Designing a minibinder against probable prefoldin subunit 6

The binder covers a surface formed by helical stretches near the two ends of its target, probable prefoldin subunit 6 from Rhabditomorpha. Hydrophobic side chains and small alanines lie there among glutamines and charged residues. The binder, 65 residues long, meets them with two helices.

Target sequence: MADMAKFEEEVNKLRTLEKDREKYFTSRQEMEMRLTESKNVKAELDLMESDSKVYKLIGAVLVRQDLEEARSTVEKRLEFIDSETKRVEASISDISKKCTEQRDKVMNMQKSFQMMAQAAAQAQKK

Starting binder: SSAKRAYKKRLGKKLLRLIPAFKKASKAYEDAVAAGKPGKVSSRHFDELVKLFRMFYRTVQMIAE

Predicted complex (target, then binder):
């Protein structure tokens, strides 16, 4: 009775950890996509000459944008993505370790109960 | 009563048959972890262990009744 409630509690903790880890995997995937998009923009801006005209779409209106500001914005975005990617990877590493520890805890509870159940089964054979 | 004793003997035999299944699933999980297999593979083996544990627990309860 108390053992089963404790067991289910520990399994639920594992499911929560696994769910949180999936959120980090989704975040990593989003960062990979944003990285690709931003690298494409950087590549286009790198091909432009200093006299090139750059326009930004704001709603339905094209607004002329300073080329050096556009380059600076993209570079800052790439730095942010890199920083966020490193943070997400560290979080994945940490939560994966916690998942392994929690699975081992649940497995040890099962092994302890197995020993008790085997003794009970032997007593019933008599 | 005689009927209750026979019923509990059957449950005890069921419990003893479940132990090898539990040990096999336990080894499959441990082997998957040691081999560095994908989390999905080791998670599947772990889910089997949880299912077997629930069967063990219910069987022990029925013996105690």

All structures and outcomes here come from computer prediction, not from an assay. Each trial mutates the template, meaning the best design so far. Target residues are labelled as such; all others belong to the binder.

Trial 1. Phe56, in helix 2, rests against target Phe113. Is the Phe56 to Met variant predicted to bind more strongly or more weakly than the template? Result: Much more strongly, and it becomes the template. Met56 only grazes target Phe113, while Ile19 gains target Ala117 and Phe46 trades target Arg103 for target Val11. A flexible side chain may let the helices settle better than a rigid ring does.

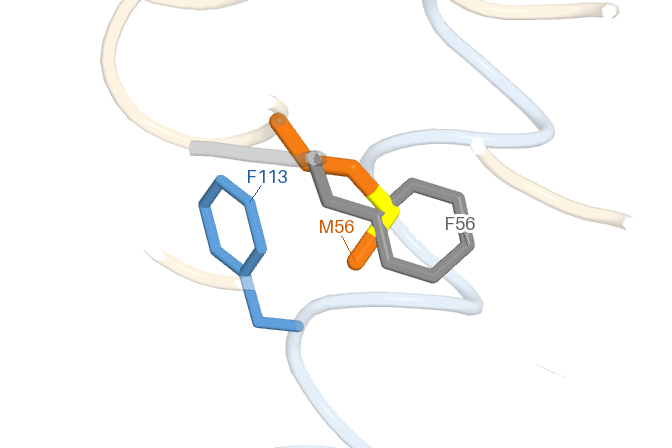
Phe56 to Met beside target Phe113, with the old side chain gray, the new one orange and target residues blue. Dashes in these pictures mark polar contacts in a single prediction; some don't hold up in repeat predictions, and the text doesn't count them.

Trial 2. Val50, in helix 2, touches target Phe7 and Val11. Would Val50 to Pro tend to improve or spoil binding? Result: It is predicted to spoil it. Proline barely reaches target Phe7, Glu8 and Val11, and Glu30 loses its salt bridge to target Lys111. Lacking a backbone amide hydrogen, proline probably also disturbs the helix.

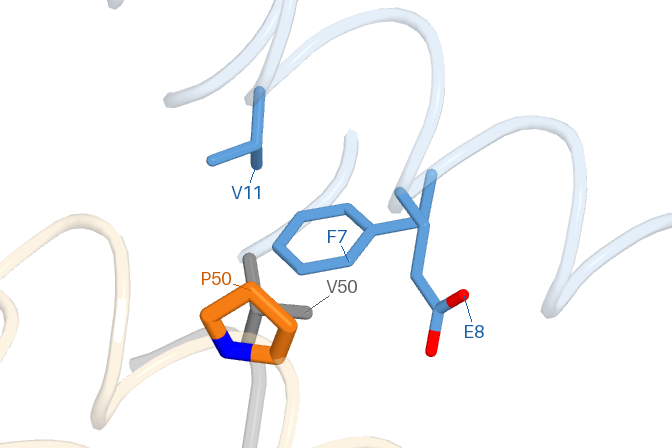
Val50 to Pro near target Phe7, Glu8 and Val11, with the old binder laid onto the new pose.

Trial 3. Lys23, in helix 1, brushes target Gln114 and Gln118. Does Lys23 to Thr hurt binding? Result: No, predicted binding is essentially unchanged, and the template stays. Threonine hydrogen-bonds to target Gln114, which may merely replace a bond to water.

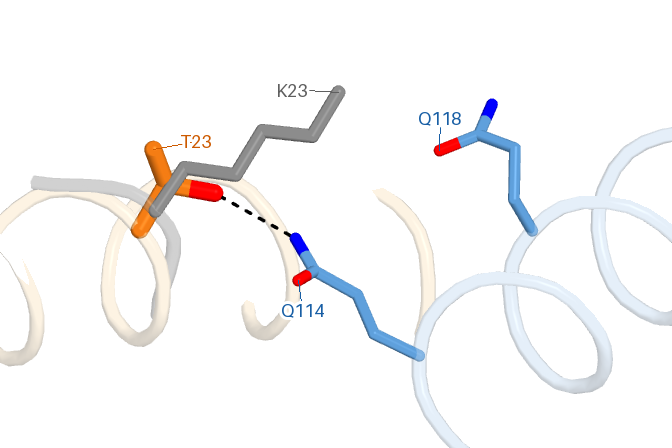
Lys23 to Thr beside target Gln114 and Gln118.

Trial 4. In helix 2, Phe46 contacts target Val11, Leu14, Arg15 and Val106, and Met56 grazes target Phe113. If we introduce Phe46 to Ala and Met56 to Phe, does binding go down? Result: Yes, predicted binding drops sharply, and the binder cannot be placed reliably. Alanine probably leaves a gap, but the pair also undoes trial 1, so the cost of losing Phe46 is uncertain.

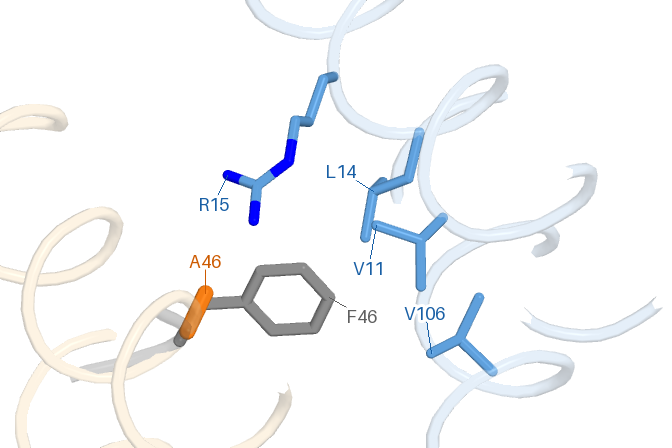
Phe46 to Ala near target Val11, Leu14, Arg15 and Val106, with the variant laid onto the earlier pose.

Trial 5. Tyr29, in helix 1, hydrogen-bonds to target Arg103 and touches target Met107. Arg54, in helix 2, touches target Met4 and forms a salt bridge with target Glu8. Do Tyr29 to His and Arg54 to Leu make a stronger or weaker binder? Result: Weaker, by prediction. His29 still touches target Arg103, and Leu54 target Met4, but the hydrogen bond and salt bridge disappear. Either loss could matter.

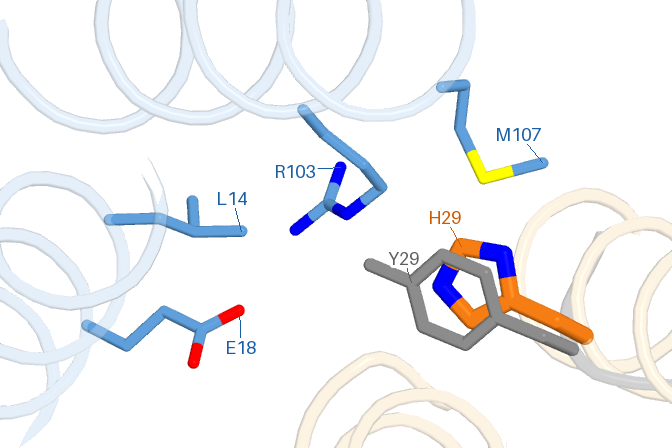
Tyr29 to His among target Leu14, Glu18, Arg103 and Met107.

Trial 6. In helix 2, Ser43 has no steady partner, and Val60 meets target Phe113 and Ala117. Would Ser43 to Trp with Val60 to Leu improve or spoil predicted binding? Result: It seems to do neither, so the template stays. Trp43 reaches target Arg15, and Leu60 keeps valine's partners. The added bulk appears to fit without adding much.

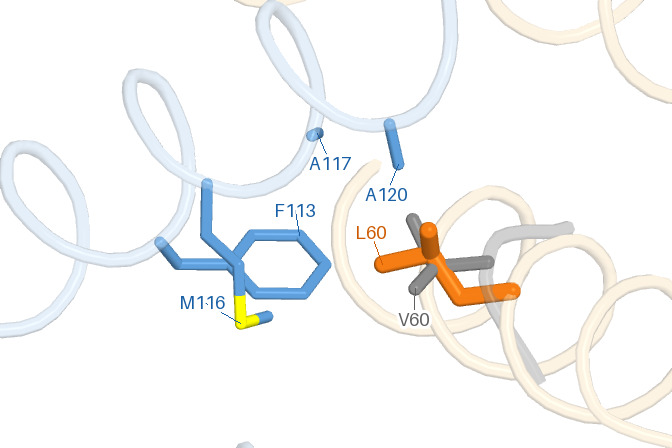
Val60 to Leu beside target Phe113, Met116, Ala117 and Ala120.

Trial 7. In helix 1, Lys8 skims target Gln124, and Leu15 lies against target Ala117 and Ala121. Do Lys8 to Leu and Leu15 to Trp hurt binding? Result: Yes, predicted binding suffers badly. Leu8 finds no steady partner, and Trp15 keeps only target Ala117. The binder shifts, and Leu16 and Ile19 lose contacts. Tryptophan may be too bulky for this alanine patch, though its effect is not isolated.

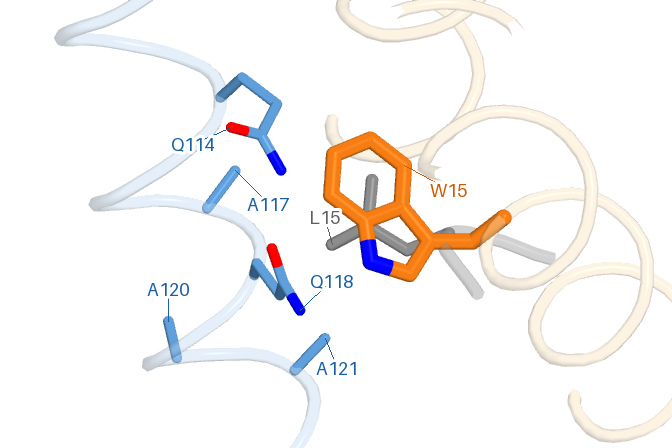
Leu15 to Trp near target Ala117, Ala120 and Ala121.

Trial 8. Phe22, in helix 1, lies against target Gln110 and Gln114, while Asp47, in helix 2, forms a salt bridge with target Arg15. If we introduce Phe22 to Leu and Asp47 to Pro, does binding go down? Result: Yes, it is predicted to drop. Leu22 keeps the same partners, but Pro47 loses the salt bridge and may distort its helix, making it the likelier cause.

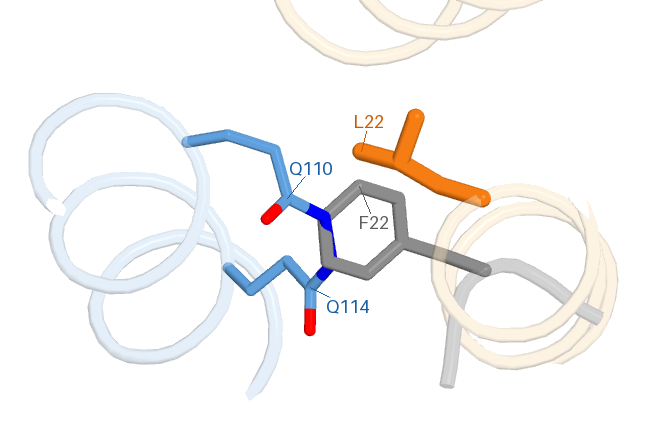
Phe22 to Leu beside target Gln110 and Gln114.

Trial 9. Glu30, in helix 1, touches target Met107 and pairs with the charge of target Lys111. Val60 meets target Phe113 and Ala117. Do Glu30 to Leu and Val60 to Leu make a stronger or weaker binder? Result: Stronger, by prediction, and both enter the template. Leu30 nestles against target Arg103, Val106 and Met107, with a backbone hydrogen bond to that arginine, while Leu60 keeps valine's partners. The binder shifts, bringing Phe22 onto target Phe7 and Phe113. Better hydrophobic packing plausibly outweighs the lost salt bridge.

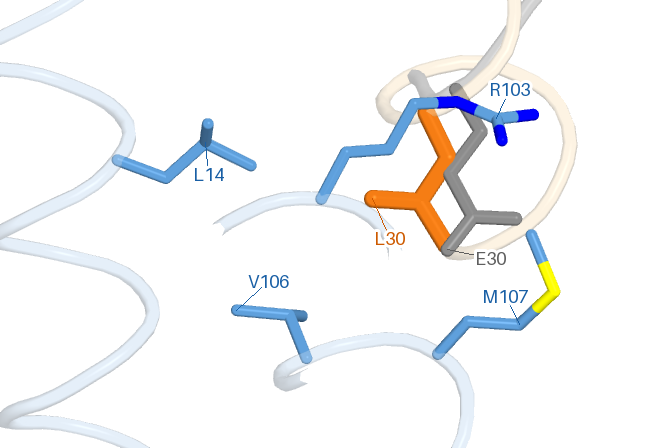
Glu30 to Leu among target Leu14, Arg103, Val106 and Met107, with the old binder laid onto the new pose.

Trial 10. Phe22 now touches target Phe7, Gln110 and Phe113, and Phe53, in helix 2, covers target Met4, Phe7, Glu8 and Phe113. Would Phe22 to Leu with Phe53 to Val improve or spoil predicted binding? Result: Apparently neither, and the template stays. Leu22 moves to target Gln114, while Val53 retains target Met4, Phe7 and Phe113. Smaller hydrophobic side chains seem sufficient here.

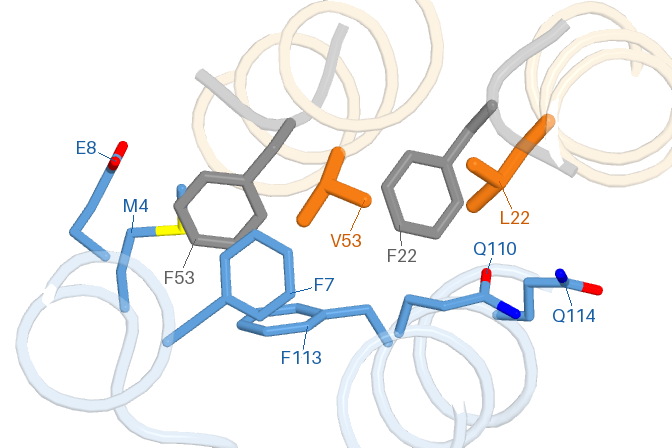
Phe53 to Val and Phe22 to Leu near target Met4, Phe7, Phe113 and Gln114.

Trial 11. Phe22 sits against target Phe7, Gln110 and Phe113. Does Phe22 to Arg hurt binding? Result: Yes, it hurts predicted binding. Arginine hydrogen-bonds to target Gln110 and Gln114 but leaves the aromatic rings. Leucine also leaves them in trial 10, so the likelier cost is placing a charge in the interface.

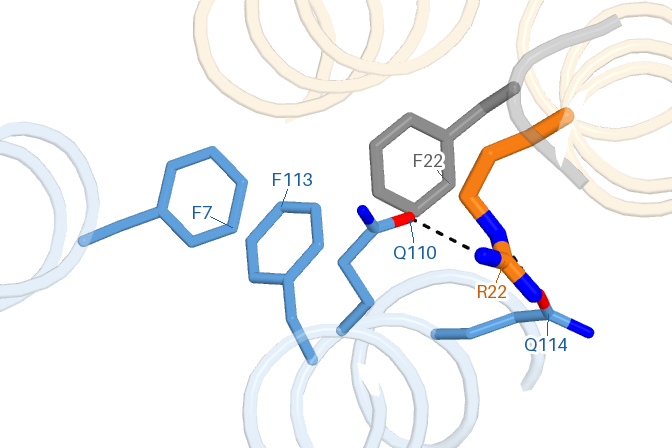
Phe22 to Arg among target Phe7, Gln110, Phe113 and Gln114.

Trial 12. Leu49, in helix 2, contacts target Phe7 and Val11. If we introduce Leu49 to Ala, does binding go down? Result: Yes, computed binding drops. Ala49 makes only a backbone hydrogen bond to target Gln110, the binder shifts, and Phe22 leaves target Phe7 and Phe113. Alanine is probably too short to fill this hydrophobic space.

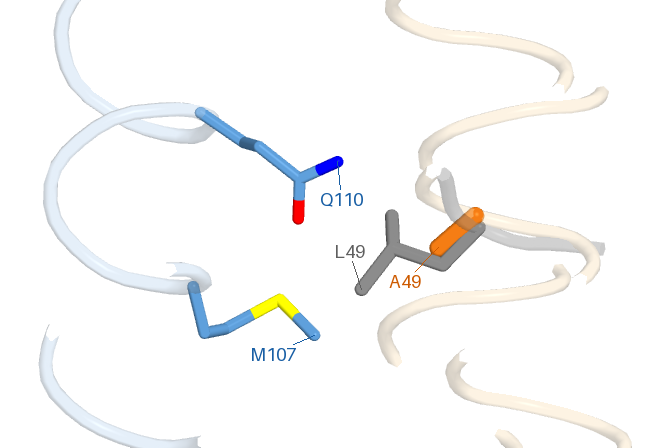
Leu49 to Ala near target Met107 and Gln110, with the old binder laid onto the new pose.

Trial 13. Ala34, in helix 1, touches target Arg103, and Leu60 meets target Phe113 and Ala117. Do Ala34 to Ser and Leu60 to Val make a stronger or weaker binder? Result: Neither; it is predicted to be on par with the template, which stays. Ser34 hydrogen-bonds to target Arg103, and Val60 touches target Met116 and Ala117, apparently an even exchange.

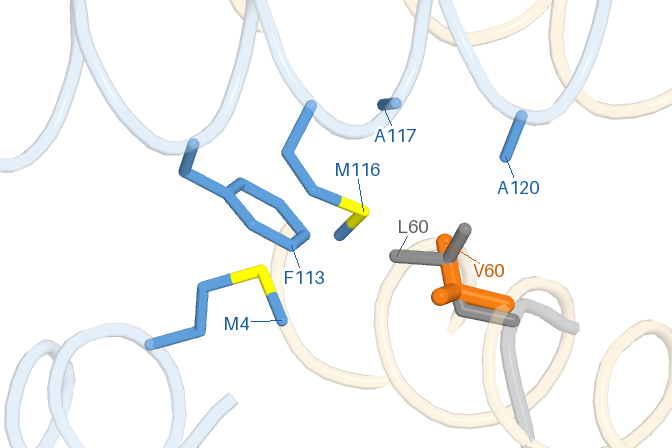
Leu60 to Val beside target Phe113, Met116 and Ala117.

Trial 14. Lys23 leans on target Gln114, and Phe46 on target Val11, Asn12 and Arg15. Would Lys23 to Val with Phe46 to Tyr improve or spoil predicted binding? Result: It seems to do neither, and the pair is not kept. Val23 still meets target Gln114. Tyr46 hydrogen-bonds to target Asn12 and stays on target Val11 and Arg15, so its ring probably does the same job.

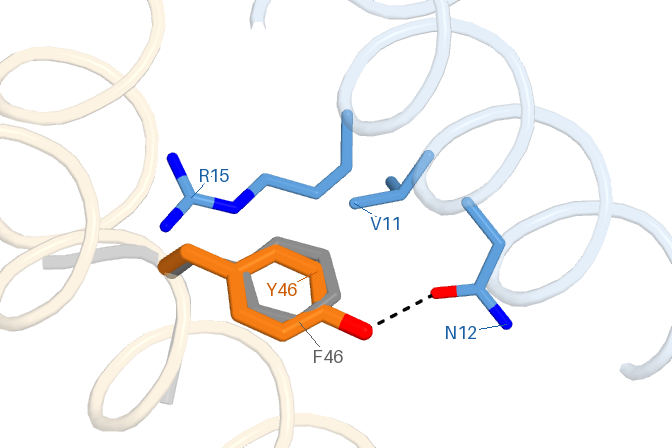
Phe46 to Tyr beside target Val11, Asn12 and Arg15.

Trial 15. Gly39, in helix 2, makes a backbone hydrogen bond to target Glu22. Does Gly39 to Leu hurt binding? Result: No, modelled binding is essentially unchanged, and the template stays. Leucine keeps that bond and touches target Glu18, Lys19 and Glu22. Such charged neighbours probably offer a hydrophobic side chain little reward.

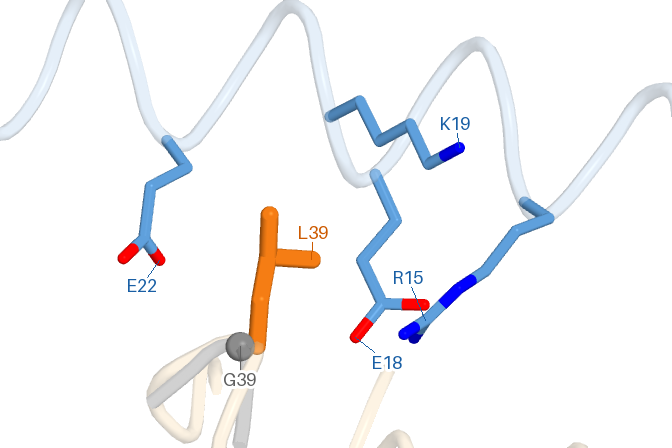
Gly39 to Leu near target Arg15, Glu18, Lys19 and Glu22.

Trial 16. Leu15 covers target Ala117 and Ala121, and Phe22 meets target Phe7, Gln110 and Phe113. If we introduce Leu15 to Phe and Phe22 to Gln, does binding go down? Result: Yes, predicted binding falls steeply. The binder shifts, leaving Phe15 on target Ala117 and Gln22 on target Gln114. Bulk at 15 and polarity at 22 may both contribute, echoing trials 7 and 11.

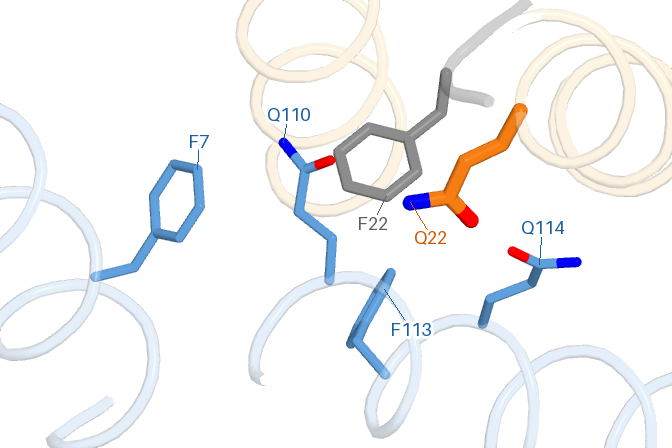
Phe22 to Gln among target Phe7, Gln110, Phe113 and Gln114.

Trial 17. Leu60 rests on target Phe113 and Ala117. Does Leu60 to Val alone make a stronger or weaker binder? Result: Neither; predicted binding about matches the template, which stays. Valine touches target Met116 and Ala117. Since either side chain serves, the gain in trial 9 most likely comes from Glu30 to Leu.

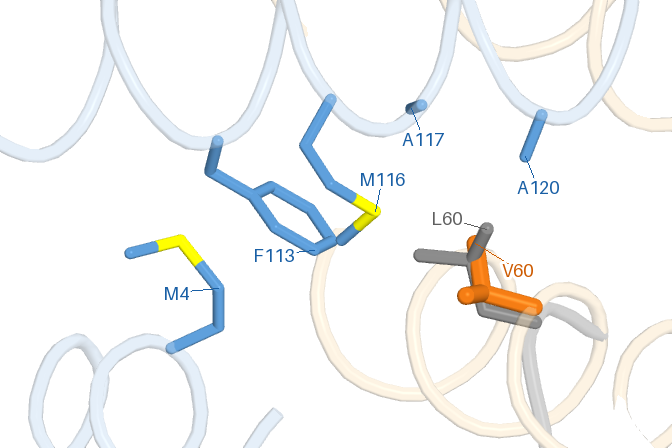
Leu60 to Val near target Phe113, Met116, Ala117 and Ala120.

Trial 18. In helix 2, Leu49 touches target Phe7 and Val11, and Tyr57 touches target Met4 and Ala5. Would Leu49 to Phe with Tyr57 to Phe improve or spoil predicted binding? Result: Seemingly neither, so the template stays. Phe49 keeps leucine's partners and adds target Val106 and Gln110, while Phe57 meets target Met4 and Phe113. Leucine may already fill position 49 adequately.

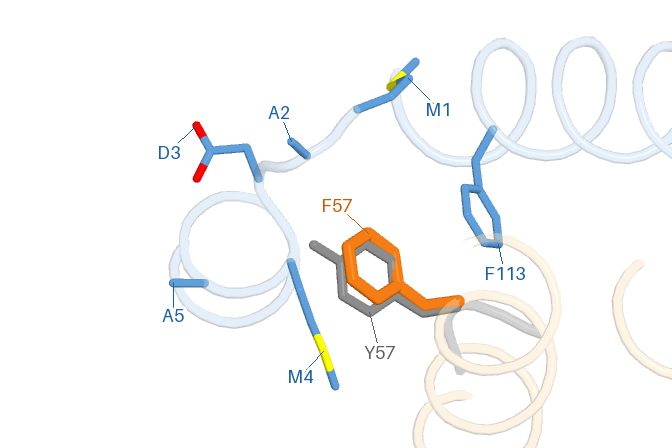
Tyr57 to Phe beside target Met4, Ala5 and Phe113.

Trial 19. In helix 1, Ile19 lies against target Gln114, Ala117 and Gln118, and Phe22 against target Phe7, Gln110 and Phe113. Do Ile19 to Asn and Phe22 to Asn hurt binding? Result: Yes, they weaken predicted binding. Asn19 hydrogen-bonds to target Gln118 and the backbone of target Gln114, and Asn22 to target Gln110. These bonds probably fail to repay the lost hydrophobic packing, though each mutation's share is unknown.

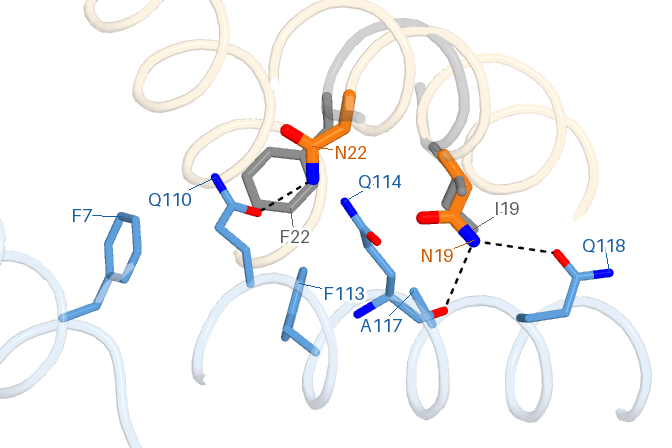
Ile19 to Asn and Phe22 to Asn near target Gln110, Phe113, Gln114 and Gln118.

The best design overall comes from trial 9. It carries Phe56 to Met, Glu30 to Leu and Val60 to Leu, and is predicted to bind far better than the start.

Final binder: SSAKRAYKKRLGKKLLRLIPAFKKASKAYLDAVAAGKPGKVSSRHFDELVKLFRMMYRTLQMIAE

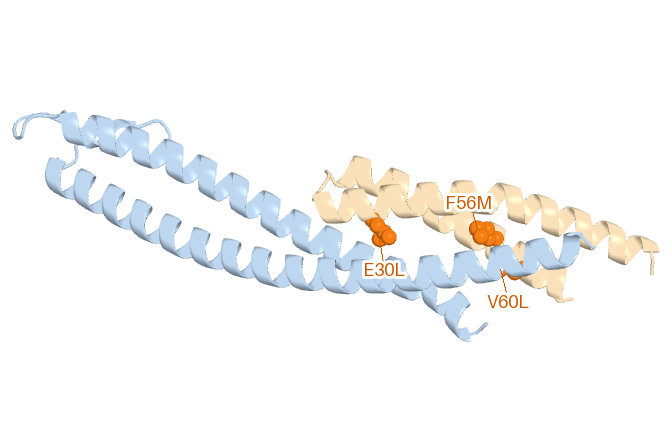
The final complex, with the target pale blue, the binder pale orange and side chains that differ from the start as orange spheres.

Against this target, the predictions favor a hydrophobic face of well-sized side chains across both binder helices. The clearest preferences are methionine over phenylalanine at 56, beside target Phe113, and leucine over glutamate at 30, against target Val106 and Met107. Position 22 favors a hydrophobic residue, and position 49, on target Phe7 and Val11, one larger than alanine; leucine or phenylalanine appears to serve at both. Paired mutations suggest, less firmly, keeping leucine at 15, isoleucine at 19, an aromatic ring at 46, and Tyr29 and Arg54. Positions 23, 34, 39, 43, 53, 57 and 60 tolerate the changes tried.

The predictions disfavor proline within helix 2, charged or polar residues at 22, and probably large rings at 15, facing the target's alanines. Extra hydrogen bonds bring no evident predicted gain and appear to be a poor trade for hydrophobic packing.